# Shaping a minibinder against a CopY family regulator

The site on this bacterial CopY family transcriptional regulator poses a mixed chemical problem. A helical face of small and hydrophobic side chains lies among arginines and a lysine, beside a proline-rich loop. A binder must cover the nonpolar surface while accommodating the charges around it.

Target sequence: MKSHFHSIAQLTRRERQIMDVLFQRGEASVAEVIEHLPDPPGYSAVRALLRLMEQKGYVTHHEQGAKYIYRPAIAPESARKSAVVRLLETFFHGSAEHAVAALLDHSAAELSDEQAARLVALIEQHRQGGSGS

Starting binder, 67 residues: SLIRATERFIETNDELLDLALDEATEGEGSEEDVDAEKDRFTFAMVVSYSKFREGALAFLDILKALQ

Predicted complex (target, then binder):
């Protein structure tokens, strides 16, 4: 039910920066987020953004003593998929075909026969709606 | 086009929020530096902007669907 494309692209610039810190560190308190943000705003701004991002489903927290410790609510694998979707939308108009063509063109098609066979199998699997439907 | 104008409007307002937050919370290094009234105001600001932004994004979605 939860979309694999619950994309961080819908976040504002500051919210995206906060997500980047949390992905890099695994988890962080408000103070730790501030320490790692570029050009950070003040404490109450970061706290407010984290509270809102939790309401939107991008982060969760647990308590460690008196502190809230935040972490991403999406798995690192899901974040990777979101980055790919963002790339497709930004540079390839949402077209996976154009993106794959560009990657193959860049690599000069130096795929081994084994790598090529695996890619074909993946394409066939997804064309059939994926196993596990 | 109205789609591009709406996108730029959202981007501009995201930047204004960033500036407003920077000014409102200048000098806050830790929780001990936070004025309770400023904290309440800062959260209200972020929440209000989020509601506005959601409306603007929904409007943008409608415009794109009419294209």
């Amino acid at each position: 039910m939860k979309s694999h494309f619950h994309s961080i692209a819908q976040l504002t610039r500051r919210e995206r920066q906060i997500m980047d810190v949390l992905f890099q560190r695994g988890e962080a308190s408000v103070a730790e987020v501030i320490e790692h943000l570029p050009d950070p705003p003040g404490y109450s701004a970061v706290r407010a953004l984290l509270r809102l991002m939790e309401q939107k489903g991008y982060v969760t927290h647990h308590e460690q003593g008196a502190k809230y410790i935040y972490r991403p609510a999406i798995a690192p694998e899901s974040a990777r998929k979101s980055a790919v979707v963002r790339l497709l939308e930004t540079f390839f108009h949402g077209s996976a075909e154009h993106a794959v063509a560009a990657l193959l063109d860049h690599s000069a098609a130096e795929l081994s026969d084994e790598q090529a066979a695996r890619l074909v199998a993946l394409i066939e699997q997804h064309r059939q709606g994926g196993s596990g439907s | 086009s109205l789609i591009r104008a709406t996108e730029r409007f959202i981007e501009t307002n995201d930047e204004l929020l960033d500036l407003a937050l920077d000014e409102a919370t200048e000098g806050e290094g830790s929780e001990e530096d936070v004025d309770a009234e400023k904290d309440r105001f800062t959260f209200a600001m972020v929440v209000s902007y989020s509601k506005f932004r959601e409306g603007a994004l929904a409007f943008l979605d409608i415009l794109k669907a009419l294209q």

The binder meets the site with two helices and their connecting loop. All structures and outcomes here are computed predictions about the interface, not measurements. Each round applies one or more swaps to the baseline, the best design so far.

## The second helix and the target's helical face

The first round makes the swap F43Y, where the binder's phenylalanine rests on target A48 and R51. Predicted binding is indistinguishable from the baseline's, and the swap is not kept. Tyrosine preserves the packing and hydrogen-bonds to target Q55, so the hydroxyl seems to fit without adding much.

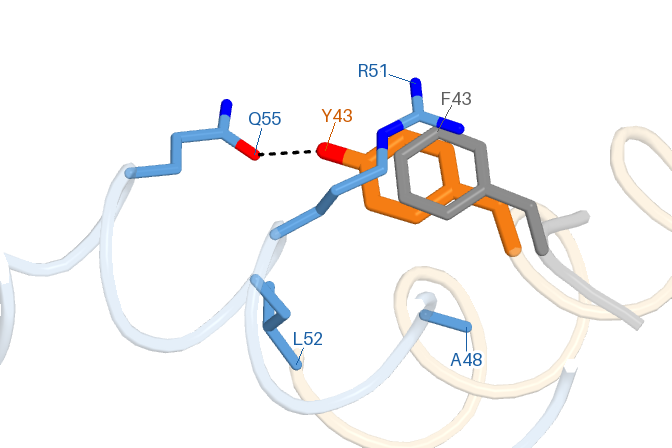
F43Y beside target A48, R51, L52 and Q55, with the old side chain gray, the new one orange and target residues blue. In every panel, a dashed line is a polar contact in that particular model; the text follows the consensus of the predictions, so the two can differ.

Further along the helix, S50D replaces a serine lying against target L52. In this model, the binder appears to hold the target better, and S50D enters the baseline. Aspartate still touches L52 and forms a salt bridge with target K56, a plausible source of the gain. Binder L21 also picks up target L49, and binder F43 reaches L52.

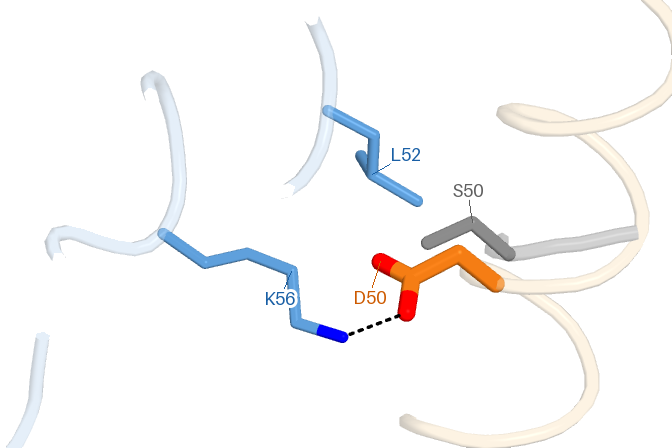
S50D with target L52 and K56.

K38H alters a lysine that only grazes target S44. The likely effect is that binding gets neither stronger nor weaker, so lysine stays. Histidine is just as peripheral, which may explain the indifference.

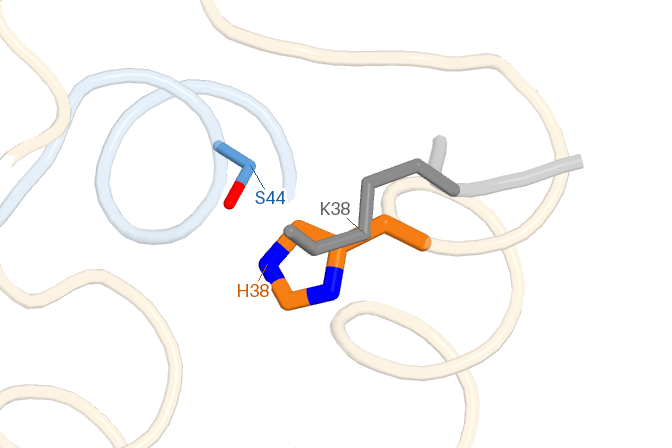
K38H with target S44.

The next round is D18W+K38I+F43K. Binder D18 pairs with target R13, K38 skims S44, and F43 covers A48, R51 and L52. The predicted result is that binding deteriorates sharply, and the swaps are dropped. No reliable complex emerges. Losing a salt bridge while placing lysine near target R51 could be costly, but the causes cannot be separated.

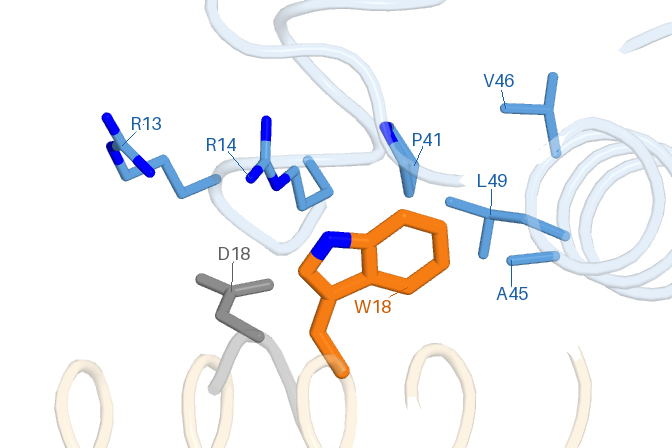
D18W with target R13, R14, P41, A45, V46 and L49.

F43I changes only the ring that covers target A48, R51 and L52. Its computed effect on binding is detrimental, and phenylalanine stays. Isoleucine scarcely reaches A48 and R51, while binder L21 loses target L49. Since tyrosine is tolerated, the position probably needs the reach and breadth of a ring, beyond simple hydrophobicity.

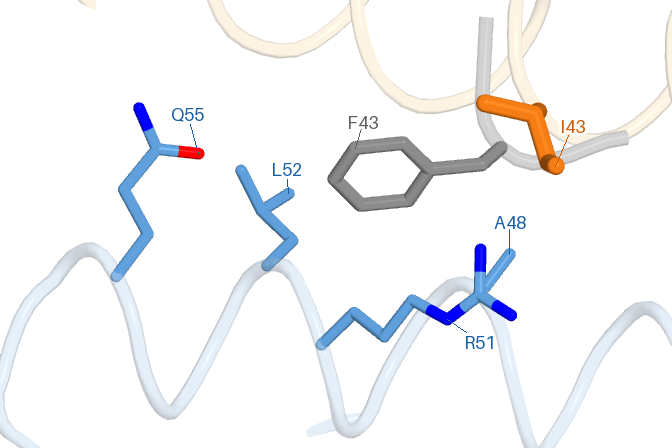
F43I with target A48, R51, L52 and Q55.

## The connecting loop and nearby helical positions

E28L replaces a loop glutamate that touches target G42 and hydrogen-bonds to the backbone of Y43 and S44, as well as to the S44 side chain. The prediction counts this as a loss for binding, and it is set aside. Leucine touches S44 but retains only a backbone-to-backbone bond with Y43, and binder T25 and V34 lose packing. The glutamate probably caps the start of the target helix, accepting bonds from exposed amides as leucine cannot.

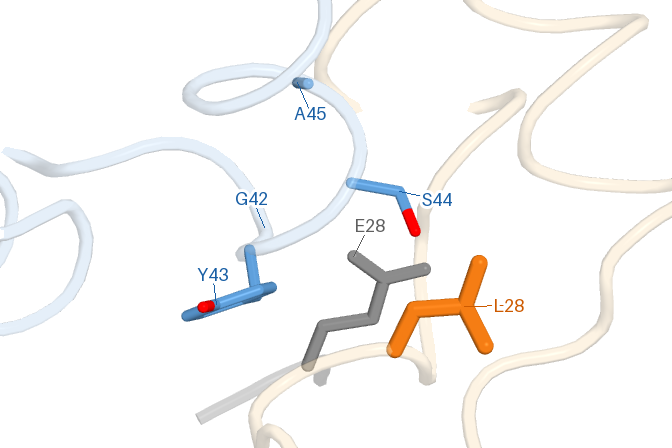
E28L with target G42, Y43, S44 and A45.

E28Q+D39M changes that glutamate along with the binder aspartate paired with target R47. The variant is probably far looser than the baseline and is discarded. The model cannot place it with confidence. Removing two acids from a basic surface is a reasonable explanation, though neither swap is tested alone.

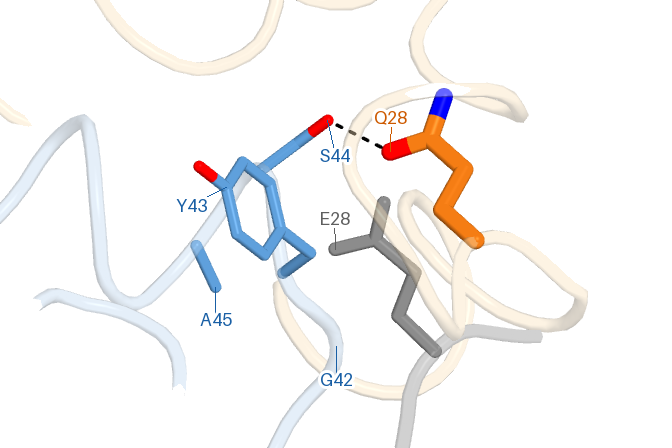
E28Q with target G42, Y43, S44 and A45.

In D18I+T42Q+F43V, the outgoing residues pair with target R13 (D18), hydrogen-bond to and rest on S44 (T42), and cover A48, R51 and L52 (F43). In this model the binder is much worse at binding, so the baseline stands. The binder shifts: I18 lies on target P41 and L49, Q42 merely brushes S44 and A48, and V43 keeps only R51. Binder E15 takes up R13, but T25 leaves target G42. The combined changes in shape seem to unseat the helices.

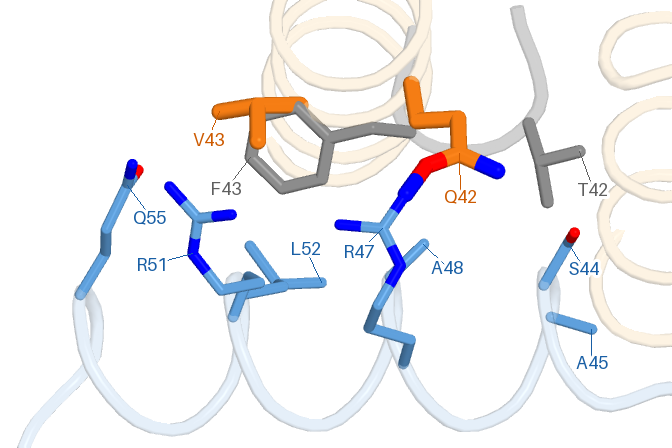
F43V and T42Q with target S44, A45, R47, A48, R51, L52 and Q55.

K38E reverses the charge of the lysine at the margin of target S44. Binding likely gets weaker, and the swap is rejected. Glutamate hardly touches S44 either, but binder E28 loses its packing on target G42 and its bonds to the Y43 and S44 backbone. An extra acid may disturb the binder's already acidic loop, which would fit the tolerance of histidine here.

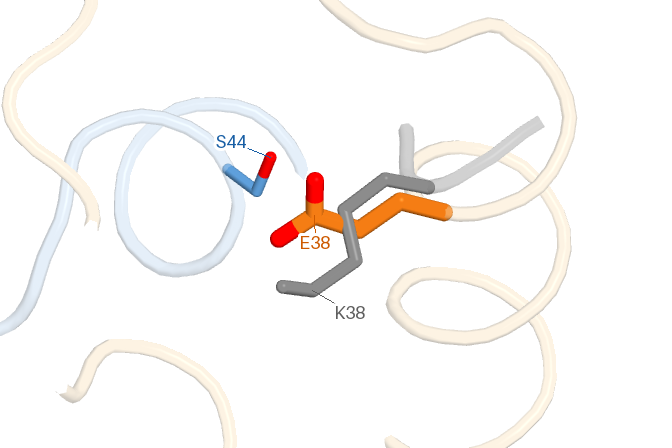
K38E with target S44.

K38N puts a neutral amide in place of the same marginal lysine. Predicted binding holds steady, and the baseline is unchanged. Asparagine makes no lasting target contact, and target S44 trades a hydrogen bond with binder T42 for one with binder D39. The trouble with glutamate thus seems to be the added negative charge more than the missing lysine.

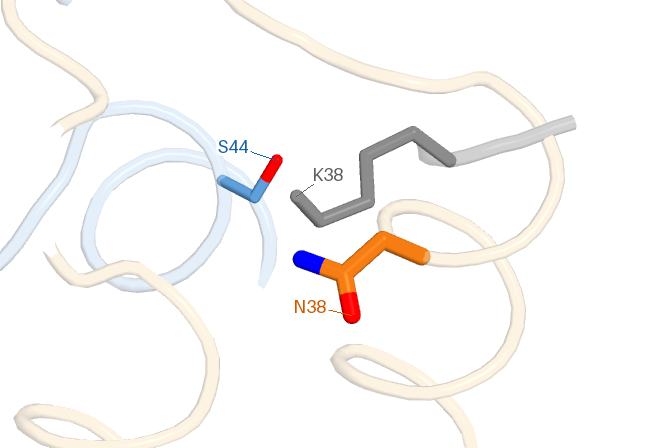
K38N with target S44.

## The two helices and the target's loops

F43M+R53I replaces both the ring on target A48, R51 and L52 and an arginine that rests on target T12 and hydrogen-bonds to the Q10 backbone. The modelled effect on binding is strongly detrimental, and neither swap is kept. Methionine maintains the ring's contacts, but isoleucine loses the Q10 bond and barely reaches T12. The pose shifts, and binder V46 leaves target L52. Losing the arginine's anchor may be responsible, although methionine cannot be cleared.

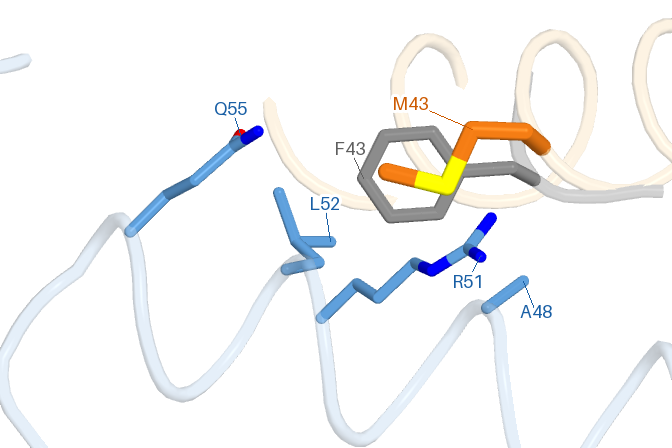
F43M with target A48, R51, L52 and Q55, the old binder laid onto the new pose.

On the first helix, D14P+L21F changes an aspartate against target T12 and a leucine against A45 and L49. The prediction marks the pair as a heavy loss for binding, and it is abandoned. No dependable pose is found. Proline may disrupt the helix, and phenylalanine may crowd the leucine's space.

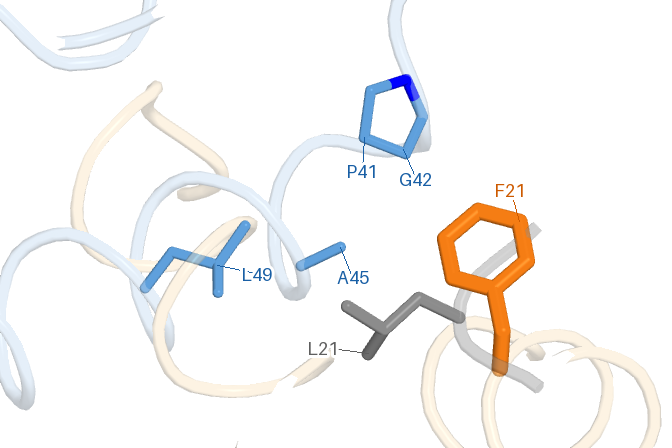
L21F with target P41, G42, A45 and L49, the variant laid onto the earlier design's pose.

## Around the start of the target helix

E28M returns to the glutamate bonded to target Y43 and S44. The variant is probably looser than the baseline, so glutamate stays. Methionine, like leucine, keeps only a backbone-to-backbone bond with Y43. A long, flexible side chain apparently cannot substitute for the carboxylate.

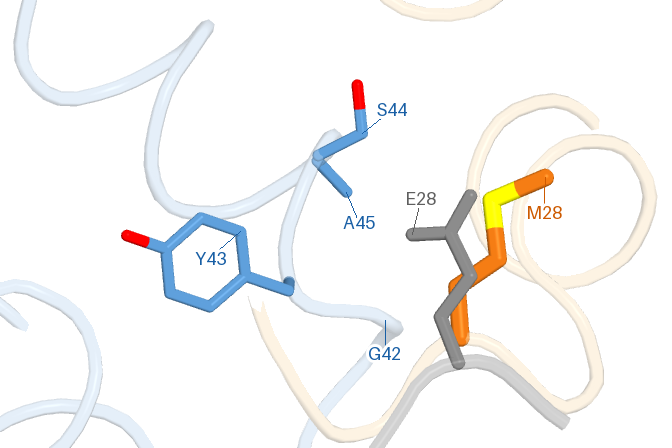
E28M with target G42, Y43, S44 and A45.

D35P+T42V changes a loop aspartate with no stable target contact and the threonine that touches and hydrogen-bonds to target S44. In this model the pair leaves the binder better at binding, and both join the baseline. Valine still rests on S44 without the hydrogen bond, proline stays clear of the target, and binder L21 loses target L49. These contacts do not explain the gain. Proline might stiffen the loop, or valine might suit burial better.

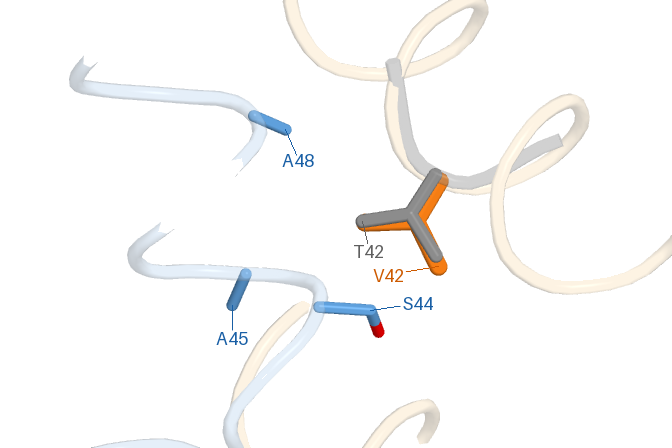
T42V with target S44, A45 and A48.

E28K+D39Y+E54I removes three binder acids: the cap on target Y43 and S44, an aspartate now paired with R47 and R51, and a glutamate that grazes F5. Binding likely gets far weaker, and the swaps are discarded. The complex has no trustworthy pose. Lysine should be ill suited to the positive end of a helix dipole, and tyrosine cannot form salt bridges, though their shares are unknown.

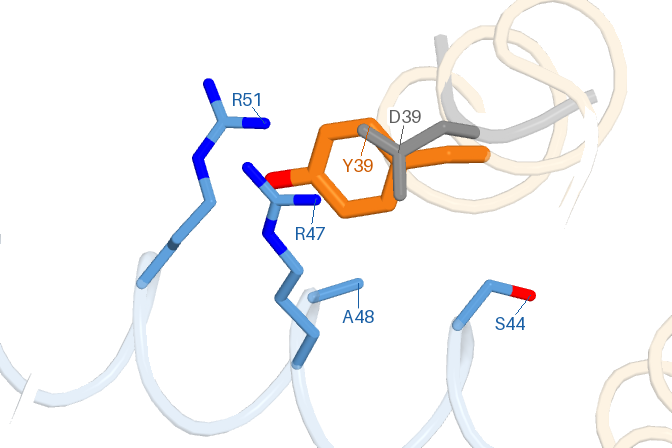
D39Y with target S44, R47, A48 and R51, the variant laid onto the earlier design's pose.

E28D+E54D shortens both the capping glutamate and the one grazing target F5, preserving their charges. Predicted binding deteriorates, and both glutamates stay. D28 reproduces the contacts with target G42, Y43 and S44, while D54 loses its faint touch. The contacts offer little explanation; a strained cap or aspartate's lower helix propensity at position 54 could contribute.

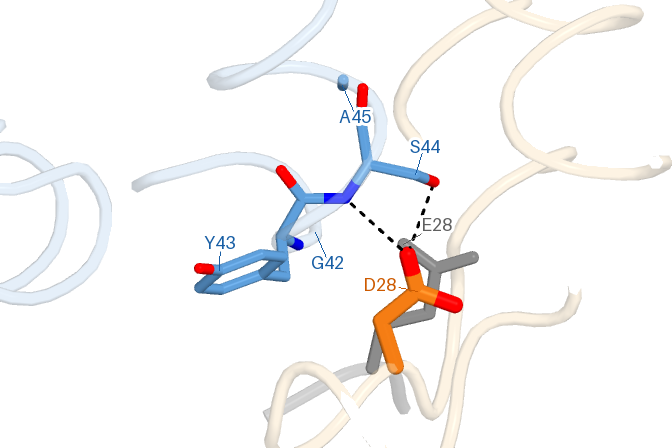
E28D with target G42, Y43, S44 and A45.

## The rim of the interface

In D22K+F41K+D50S, binder D22 by now only skims target R14 and P41, F41 has no steady target contact, and D50 touches L52 and pairs with K56. The computed effect on binding is favorable, and all three swaps enter the baseline. K22 lies along target D39, P40 and P41 and forms a salt bridge with that aspartate, despite the like charge of target R14 nearby. Binder D18 now pairs with R14, and binder E15 with R13. K41 stays off the target, while the restored S50 hydrogen-bonds to K56. Better charge matching along the first helix is a plausible cause, but no swap is isolated.

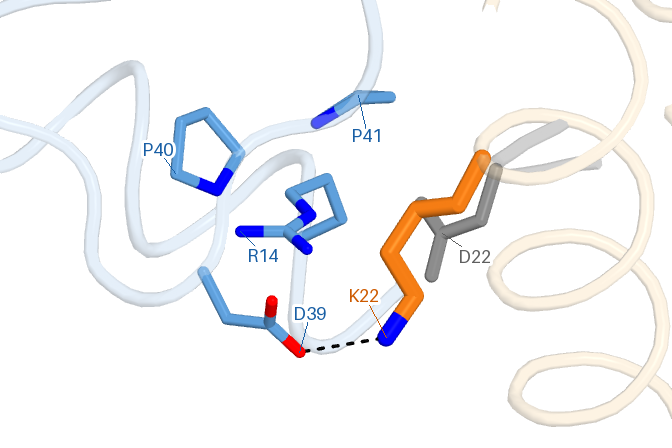
D22K with target R14, D39, P40 and P41.

L17H+A20S+S30G changes two helix residues without steady target contacts and a loop serine that brushes target Y43. The prediction is neutral for binding, and the swaps are not adopted. H17 and S20 remain off the target, and G30 is as marginal as serine, which probably explains the tolerance. Binder L21 regains target L49 and binder E54 pairs with K56, without evident benefit.

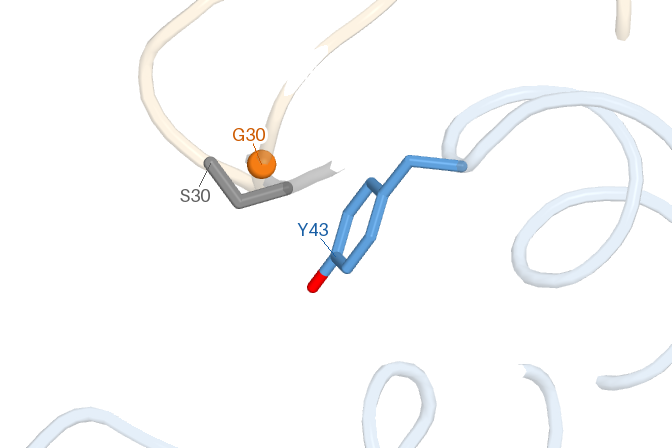
S30G with target Y43.

## What the target asks of a binder

The best design carries D22K+D35P+F41K+T42V, with position 50 back at serine. It is predicted to bind far better than the starting design, with a confidently modelled interface.

Final sequence: SLIRATERFIETNDELLDLALKEATEGEGSEEDVPAEKDRKVFAMVVSYSKFREGALAFLDILKALQ

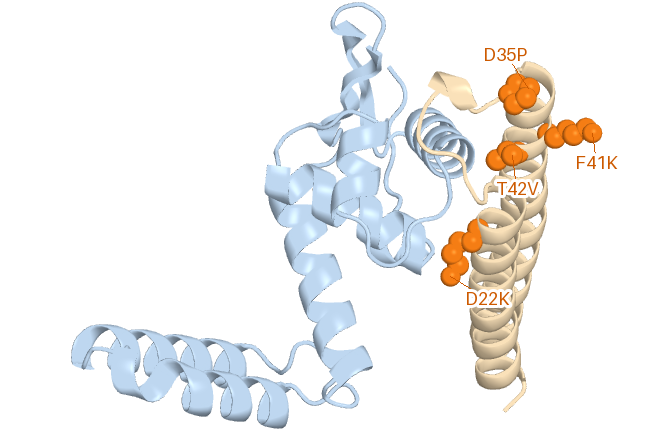
The whole final complex, target pale blue and binder pale orange, with side chains that differ from the start as orange spheres.

The predictions favor a nonpolar centre, with binder L21, V42 and V46 covering target S44, A45, A48, L49 and L52, and an aromatic ring at position 43 across A48, R51 and L52. They favor glutamate at position 28 to cap the target helix at Y43 and S44, with binder T25 bonded to the neighbouring G42 backbone.

Around this centre, the favored design matches charges locally. Binder E15 and D18 meet target R13 and R14, binder E31 and D39 meet R47, and binder K22 reaches the target's own D39. Binder R53 holds the Q10 backbone, and aspartate or serine at position 50 can engage K56. Proline 35 and lysine 41 make no steady contact and, like V42 and K22, are supported only in combination.

The predictions argue against a nonpolar residue at position 28, isoleucine at 43 and glutamate at 38. Combinations that remove binder D18, D39 or R53, or pair proline at 14 with a ring at 21, fare much worse in the model, although the individual costs remain unresolved.